# Fitting a nanobody to the sheet of CyaY

A tryptophan lies on the β-sheet of the iron donor protein CyaY from Pseudomonadota, offering a broad ring and a hydrogen-bond donor. What should a nanobody place around it? Every structure and binding outcome here is computed by a predictive model, and none is measured.

Target: MQFSVLCEQFLENLAQELEIKDKQSNLEIEYSDGVLNITIVETGKMYVINRNSGNQKIWFSSPFSGTDYFAFNQQQKQWLSAKDIELSSKLTAELKNYLT

Starting nanobody: EVQLVESGGGLVQPGGSLTLSCAASGFTSSIELMAWYRQAPGKKRELVAGVFDDGNAFYMDSVKGRFTISRDNAKNSVYLQMNSLRAEDTAVYYCAAAGSDGSRGFYWGQGTLVTVSS

Co-folded model of the target and the binder:
């Protein structure tokens, strides 16, 4: 499966999962054309999670932890950083207080 | 202190062109992504285009073929060439930049107004 398809499926699903978990509408979530923007309504701080076709990775920008790249691991079927951190888990952990 | 300063906004007729510029200063590490967002009256801020430090660029569908983003890494500057402008391109355009300089994510400029009107 090509990078663009894997990335699209992952980012679109992640957006949908966050919308379901954000029961109190603490987040503004918008996905379009390989870019997932997540804005914390209370503070205006923004995540940008973006397809980078140049290196076939997902670029991750957090207002709390800074930037990182995530690559798809075929064996684990997960998007992992160079330190083996899974993207969805990292994002959910950082947003925990807003997803309650 | 990180600062982003936009310029180049103005009034232009439909079908016209403008070039937006943004200069970034105060970053202590490389700027990984520079981007333009825009906000029209009554609408939320939306991504227009972005470019990574390796030159890889991306665009929202409505501006593809009309807008070109570029950056000059030596000057920490990003440019948006806007051609074939339409009334719906009227908005305040915001420069944004992100680097690995801590816990802030994107830094934002103050915005520059683009008005497309006869």

Numbering is sequential along each chain, with no antibody scheme. At the start, binder Glu32, Leu33, Phe52, Ala98 and Phe106 surround that tryptophan, target Trp59. The binder's framework joins in, with Tyr37 and Trp108 against target Met46, and Leu47 against target Val35.

## 1. Ser100Thr

What does an extra methyl group do at this CDR3 serine?

Prediction: The mutation is expected to be neutral. Either side chain only grazes target Thr67, and binder Lys44 loses a salt bridge to target Glu28 at no evident cost. The starting design remains the running best.

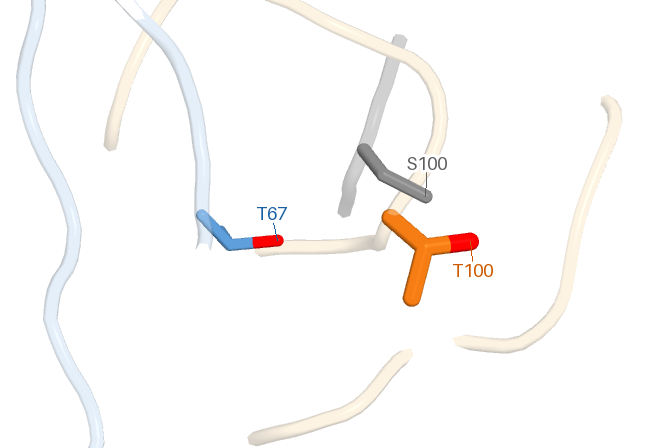
Ser100Thr beside target Thr67, with the old side chain gray, the new one orange and the target blue. Each close-up shows one of several predicted models, with close polar atoms joined by dashes; only those that persist from model to model count as bonds in the text.

## 2. Ser103Pro

How does a proline fare further along CDR3?

Prediction: This mutant is a better predicted binder and becomes the running best. Neither residue makes a steady contact with the target, so contacts do not explain the gain. Proline restricts the backbone and may favor a useful loop shape.

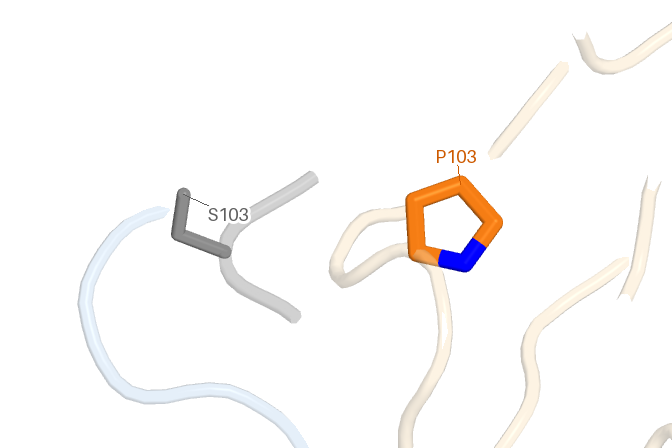
Ser103Pro, with the old binder laid onto the new pose and no target residue near enough to draw.

## 3. Asp54Gly

What happens when this CDR2 aspartate loses its side chain?

Prediction: Modelled binding is about the same, and Asp54 stays. Its glancing contacts with target Asn52 and Gly54 disappear, suggesting that they contribute little. Elsewhere, binder Lys44 trades a salt bridge with target Glu30 for packing against target Glu28.

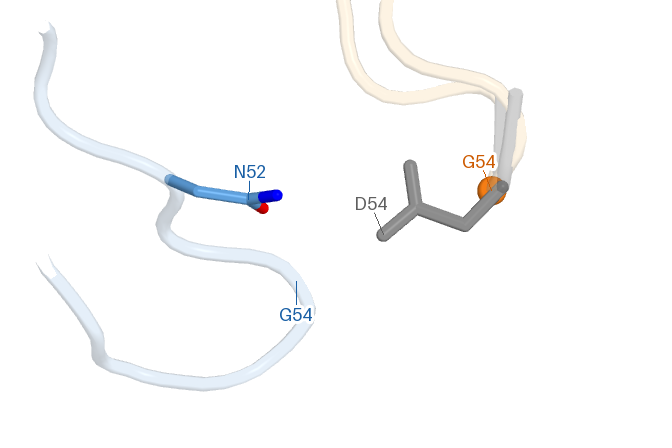
Binder mutation Asp54Gly near target Asn52 and Gly54.

## 4. Asp54Ile + Gly99Arg

Suppose the same position takes isoleucine while CDR3 gains an arginine?

Prediction: The pair is predicted to be deleterious and is dropped. Ile54 rests against target Gly54, while Arg99, like the glycine before it, only brushes target Thr67. Binder Glu32 gains contact with target Tyr69 but loses its hydrogen bond to Thr67, which now bonds to the backbone of binder Ser100. That exchange may be unfavorable, though neither mutation can be singled out.

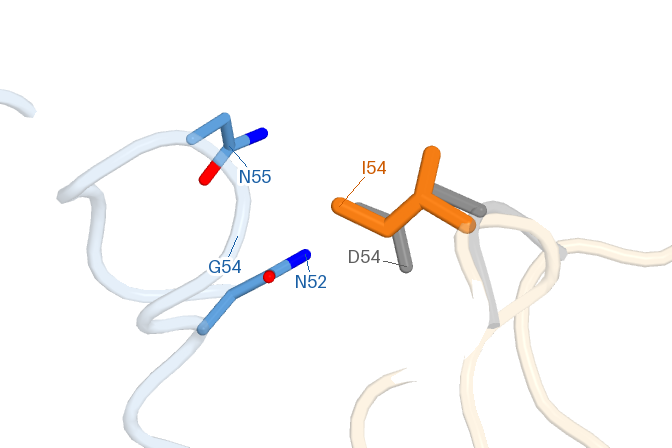
Binder mutation Asp54Ile with target Asn52, Gly54 and Asn55.

## 5. Phe52Val + Ala98Leu

What comes of shrinking a CDR2 side chain and enlarging one in CDR3?

Prediction: The result is a far poorer predicted binder. In the running best, Phe52 lies across target Asn50, Asn52 and Trp59, and Ala98 also meets Trp59. The mutant cannot be placed reliably on the target. Loss of the ring, crowding by leucine or both could be responsible.

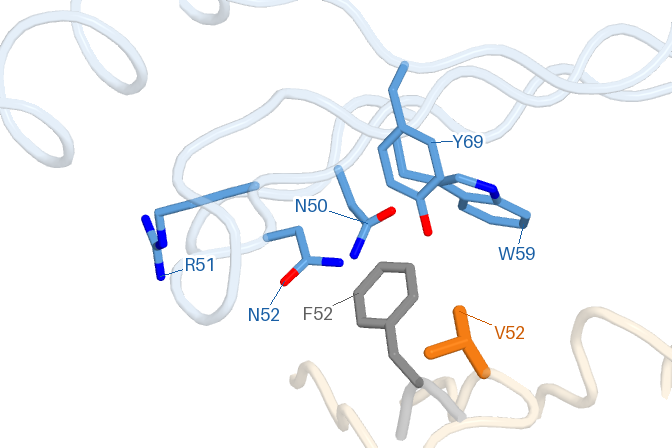
Phe52Val among target Asn50, Arg51, Asn52, Trp59 and Tyr69.

## 6. Phe52Tyr

And if that ring stays, with one hydroxyl added?

Prediction: This mutation is predicted to be strongly deleterious, so Phe52 is retained. Its fit against target Asn50, Asn52 and Trp59 gives way to an uncertain binding orientation. The site may lack room for the hydroxyl, or a partner to satisfy it once buried.

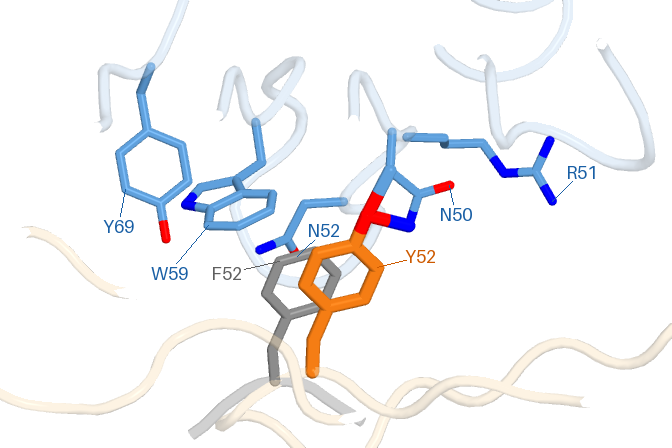
Phe52Tyr among target Asn50, Arg51, Asn52, Trp59 and Tyr69.

## 7. Arg104Pro

What does a second consecutive proline do in CDR3?

Prediction: It is expected to be neutral and is not carried forward. Arg104 hydrogen-bonds to the backbone of target Phe64 and lies against Ser65 and Gly66. Proline gives up that bond and nestles against target Pro63, Phe64 and Gly66, perhaps an even trade.

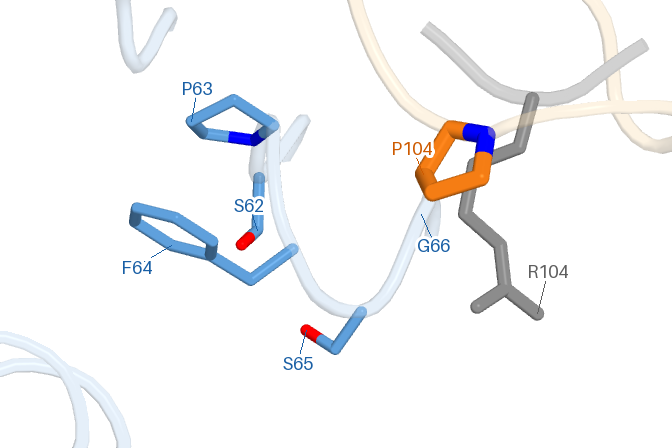
Arg104Pro beside the target loop from Ser62 to Gly66.

## 8. Glu32Ser + Asn56Gly

How does the design respond to smaller residues in both CDR1 and CDR2?

Prediction: It becomes a much poorer predicted binder, and the running best stands. Glu32 normally lies against target Trp59 and hydrogen-bonds to it and to Thr67, whereas Asn56 only skims target Asn52, Ser53 and Gly54. No dependable complex emerges for the mutant. Losing the glutamate seems the likelier cause, but the pair does not isolate it.

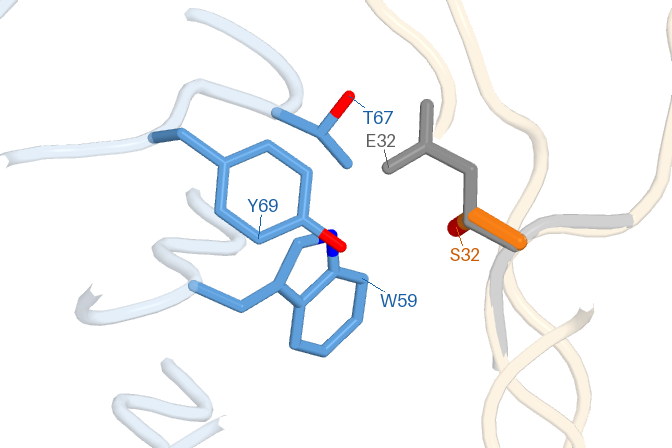
Glu32Ser, laid onto the earlier design's pose, with target Trp59, Thr67 and Tyr69.

## 9. Gly102Ser

What if a CDR3 glycine acquires a small polar side chain?

Prediction: The mutation is predicted to be strongly beneficial and joins Pro103 in the running best. Glycine has no stable target contact, and serine reaches target Gly66 and Thr67 only lightly. So little contact hardly explains so large a gain; serine may help organize the loop.

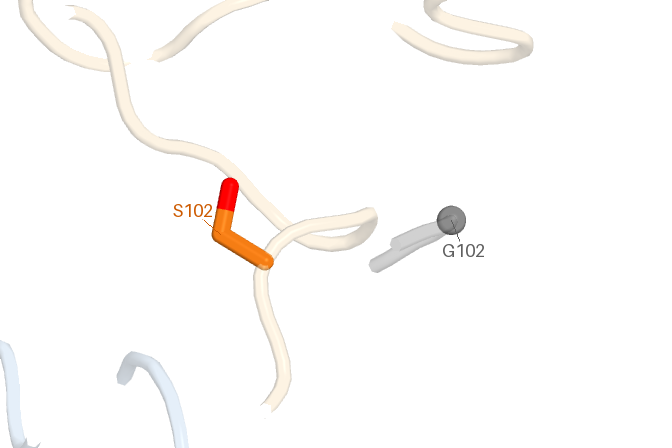
Gly102Ser, with the old binder laid onto the new pose and no target residue within drawing range.

## 10. Ser102Ala

Does it matter whether the new serine keeps its hydroxyl?

Prediction: Alanine makes a poorer predicted binder, so serine stays. The light contacts with target Gly66 and Thr67 vanish, as do the backbone hydrogen bonds joining binder Pro103 to target Gly66 and binder Gly105 to target Ser62. The hydroxyl plausibly supports a CDR3 shape that lets the two backbones meet.

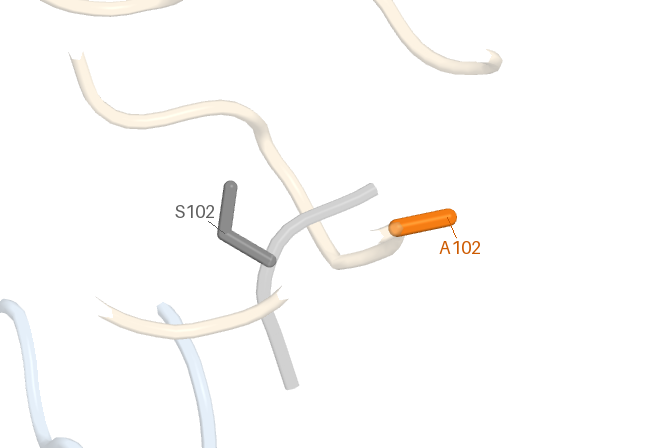
Ser102Ala, with no target residue close enough to show.

## 11. Ala98Val + Gly99Glu

What follows when two small CDR3 neighbors both grow?

Prediction: Together they are predicted to be highly deleterious, and neither is kept. Val98 still meets target Trp59, but position 99 loses its backbone hydrogen bond to target Thr67. The CDR3 backbone bonds to target Gly66 and Ser62 also go. New contacts from binder Glu32 to target Thr67 and binder Asn56 to target Asn52 apparently cannot compensate. Added bulk or charge may distort the loop.

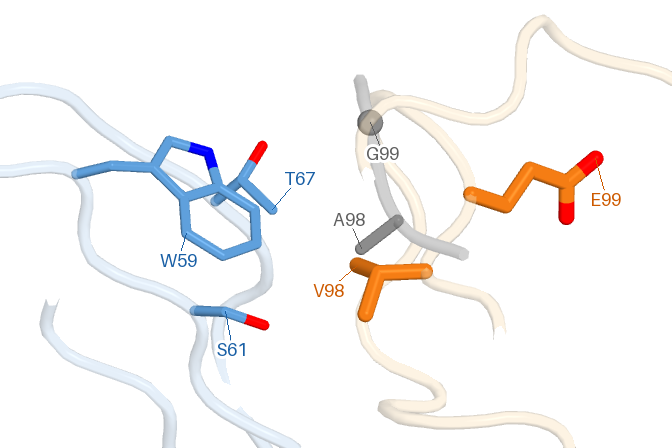
Ala98Val + Gly99Glu with target Trp59, Ser61 and Thr67.

## 12. Glu32Gly + Gly99Ser

How about removing a side chain from CDR1 and adding one to CDR3?

Prediction: This mutant is a far poorer predicted binder and is set aside. The mutations affect two partners of target Thr67: the Glu32 side chain, which also bonds to target Trp59, and the Gly99 backbone. Disturbing that network is a plausible cause, but the mutant's placement is too uncertain to reveal new contacts.

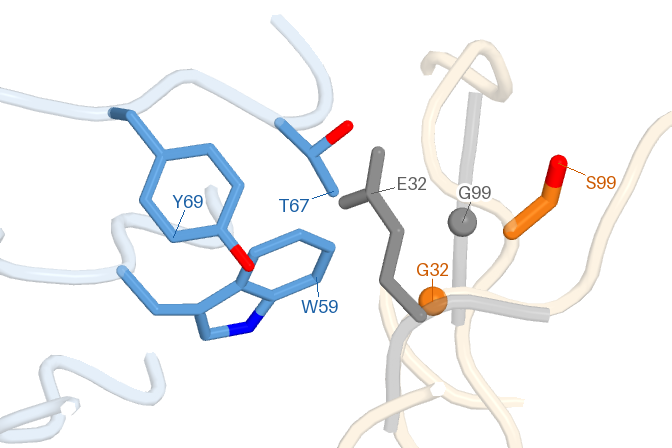
Glu32Gly + Gly99Ser with target Trp59, Thr67 and Tyr69.

## 13. Phe52Leu

How does leucine, hydrophobic but not aromatic, compare with the CDR2 phenylalanine?

Prediction: The swap is predicted to be strongly deleterious. Leucine still reaches target Asn52 and Trp59 but misses Asn50, and CDR3 loses its backbone bonds to target Thr67 and Ser62. New hydrogen bonds from binder Asp54, Asn56 and Asp61 do not make up the difference. Taken with valine and tyrosine, this suggests that the site prefers a flat, unsubstituted ring, and Phe52 stays.

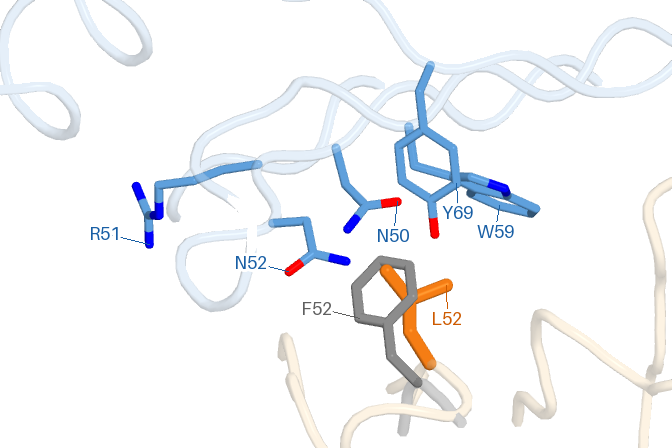
Phe52Leu among target Asn50, Arg51, Asn52, Trp59 and Tyr69.

## 14. Asn56Glu + Phe106Met

What do a glutamate in CDR2 and a methionine in CDR3 do together?

Prediction: They give a better predicted binder, and both enter the running best. Where Asn56 only grazes the target, the longer Glu56 lies against target Asn52 and Ser53, hydrogen-bonding to the Ser53 side chain and the backbone of Ser53 and Gly54. A carboxylate suits such hydroxyl and amide donors. Met106 keeps the phenylalanine's contacts with target Val48 and Trp59, and binder Tyr37 adds packing against target Asn37. The new bonds may explain the gain, but neither mutation is tested alone.

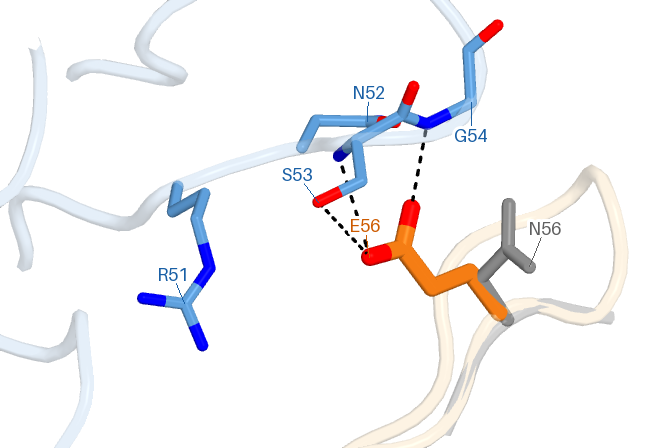
Asn56Glu with target Arg51, Asn52, Ser53 and Gly54.

## 15. Glu32Met + Phe58Asn

What if a charged CDR1 residue turns hydrophobic while a CDR2 aromatic turns polar?

Prediction: The combination is predicted to be severely deleterious and is discarded. Methionine cannot reproduce the glutamate's hydrogen bonds to target Trp59 and Thr67, and asparagine lacks the ring that covers target Val35 and Asn50. Either loss could explain why no trustworthy binding arrangement is found.

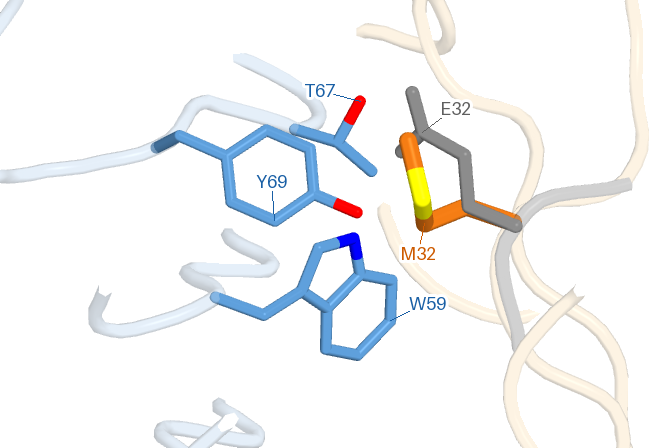
Glu32Met, laid onto the earlier design's pose, with target Trp59, Thr67 and Tyr69.

## 16. Leu33Met

Does it make a difference if this CDR1 hydrophobic side chain is unbranched?

Prediction: The mutant is a comparable predicted binder, so Leu33 remains. Both residues lean on target Trp59, and binder Phe52 picks up a contact with target Arg51. The position seems to tolerate either of these similarly sized nonpolar side chains.

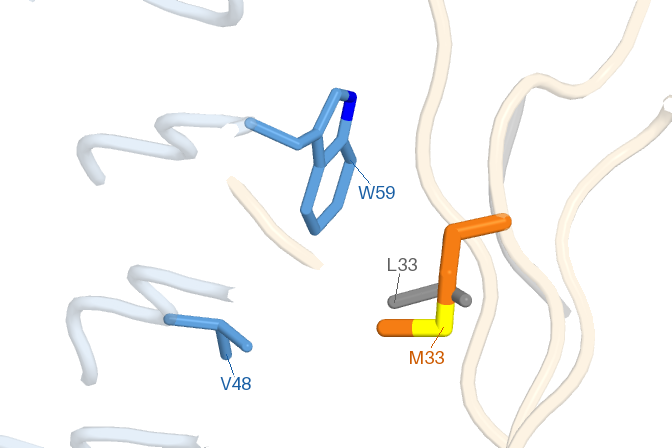
Leu33Met beside target Val48 and Trp59.

## 17. Phe58Trp + Ser100Thr

How does a larger CDR2 ring combine with threonine in CDR3?

Prediction: A much poorer predicted binder results, leaving the running best unchanged. The nanobody shifts, and Trp58 only brushes target Asn52, where phenylalanine covers Val35 and Asn50. Position 100 loses its faint contact with target Thr67, binder Glu32 loses its bond to that threonine, and binder Glu56 no longer rests on target Asn52. Since Ser100Thr alone is neutral in the starting design, the bulky tryptophan is the likelier cause.

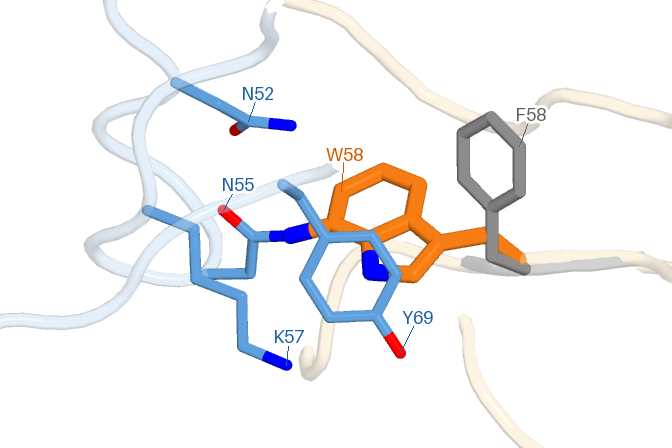
Phe58Trp, with the old binder laid onto the new pose, near target Asn52, Asn55, Lys57 and Tyr69.

## What does CyaY want from a binder?

The overall best design carries Asn56Glu + Gly102Ser + Ser103Pro + Phe106Met. It is a far better predicted binder than the start, with a confidently modelled interface.

Final nanobody: EVQLVESGGGLVQPGGSLTLSCAASGFTSSIELMAWYRQAPGKKRELVAGVFDDGEAFYMDSVKGRFTISRDNAKNSVYLQMNSLRAEDTAVYYCAAAGSDSPRGMYWGQGTLVTVSS

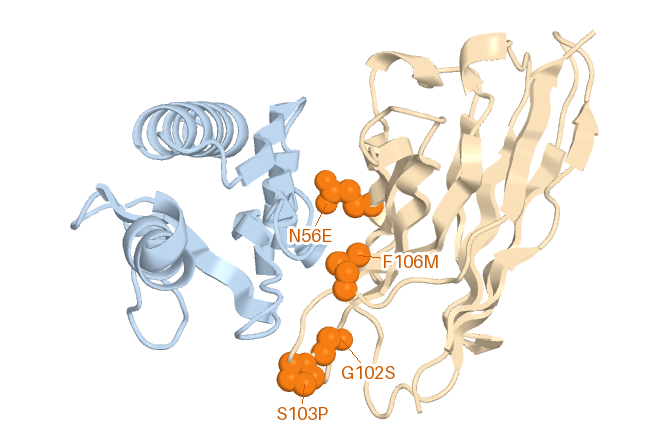
The final complex, with the target pale blue, the binder pale orange and side chains that differ from the start as orange spheres.

The predictions favor enclosing target Trp59 with phenylalanine at binder position 52, leucine or methionine at 33, a small alanine at 98 and a hydrophobic residue at 106, while Glu32 hydrogen-bonds to target Trp59 and Thr67. Nearby, they favor binder Phe58 over target Val35 and Asn50 and, in company with Met106, Glu56 against the target's Ser53 loop. Framework residues Tyr37, Leu47 and Trp108 extend the interface, though no mutant tests them.

In CDR3, the predictions favor Gly99, Ser102 and Pro103, in a loop whose backbone bonds to target Ser62, Gly66 and Thr67. They argue against replacing Phe52, even with tyrosine or leucine, and against removing the Ser102 hydroxyl. On the less direct evidence of paired mutations, they also disfavor replacing Glu32 or Phe58, or enlarging positions 98 and 99.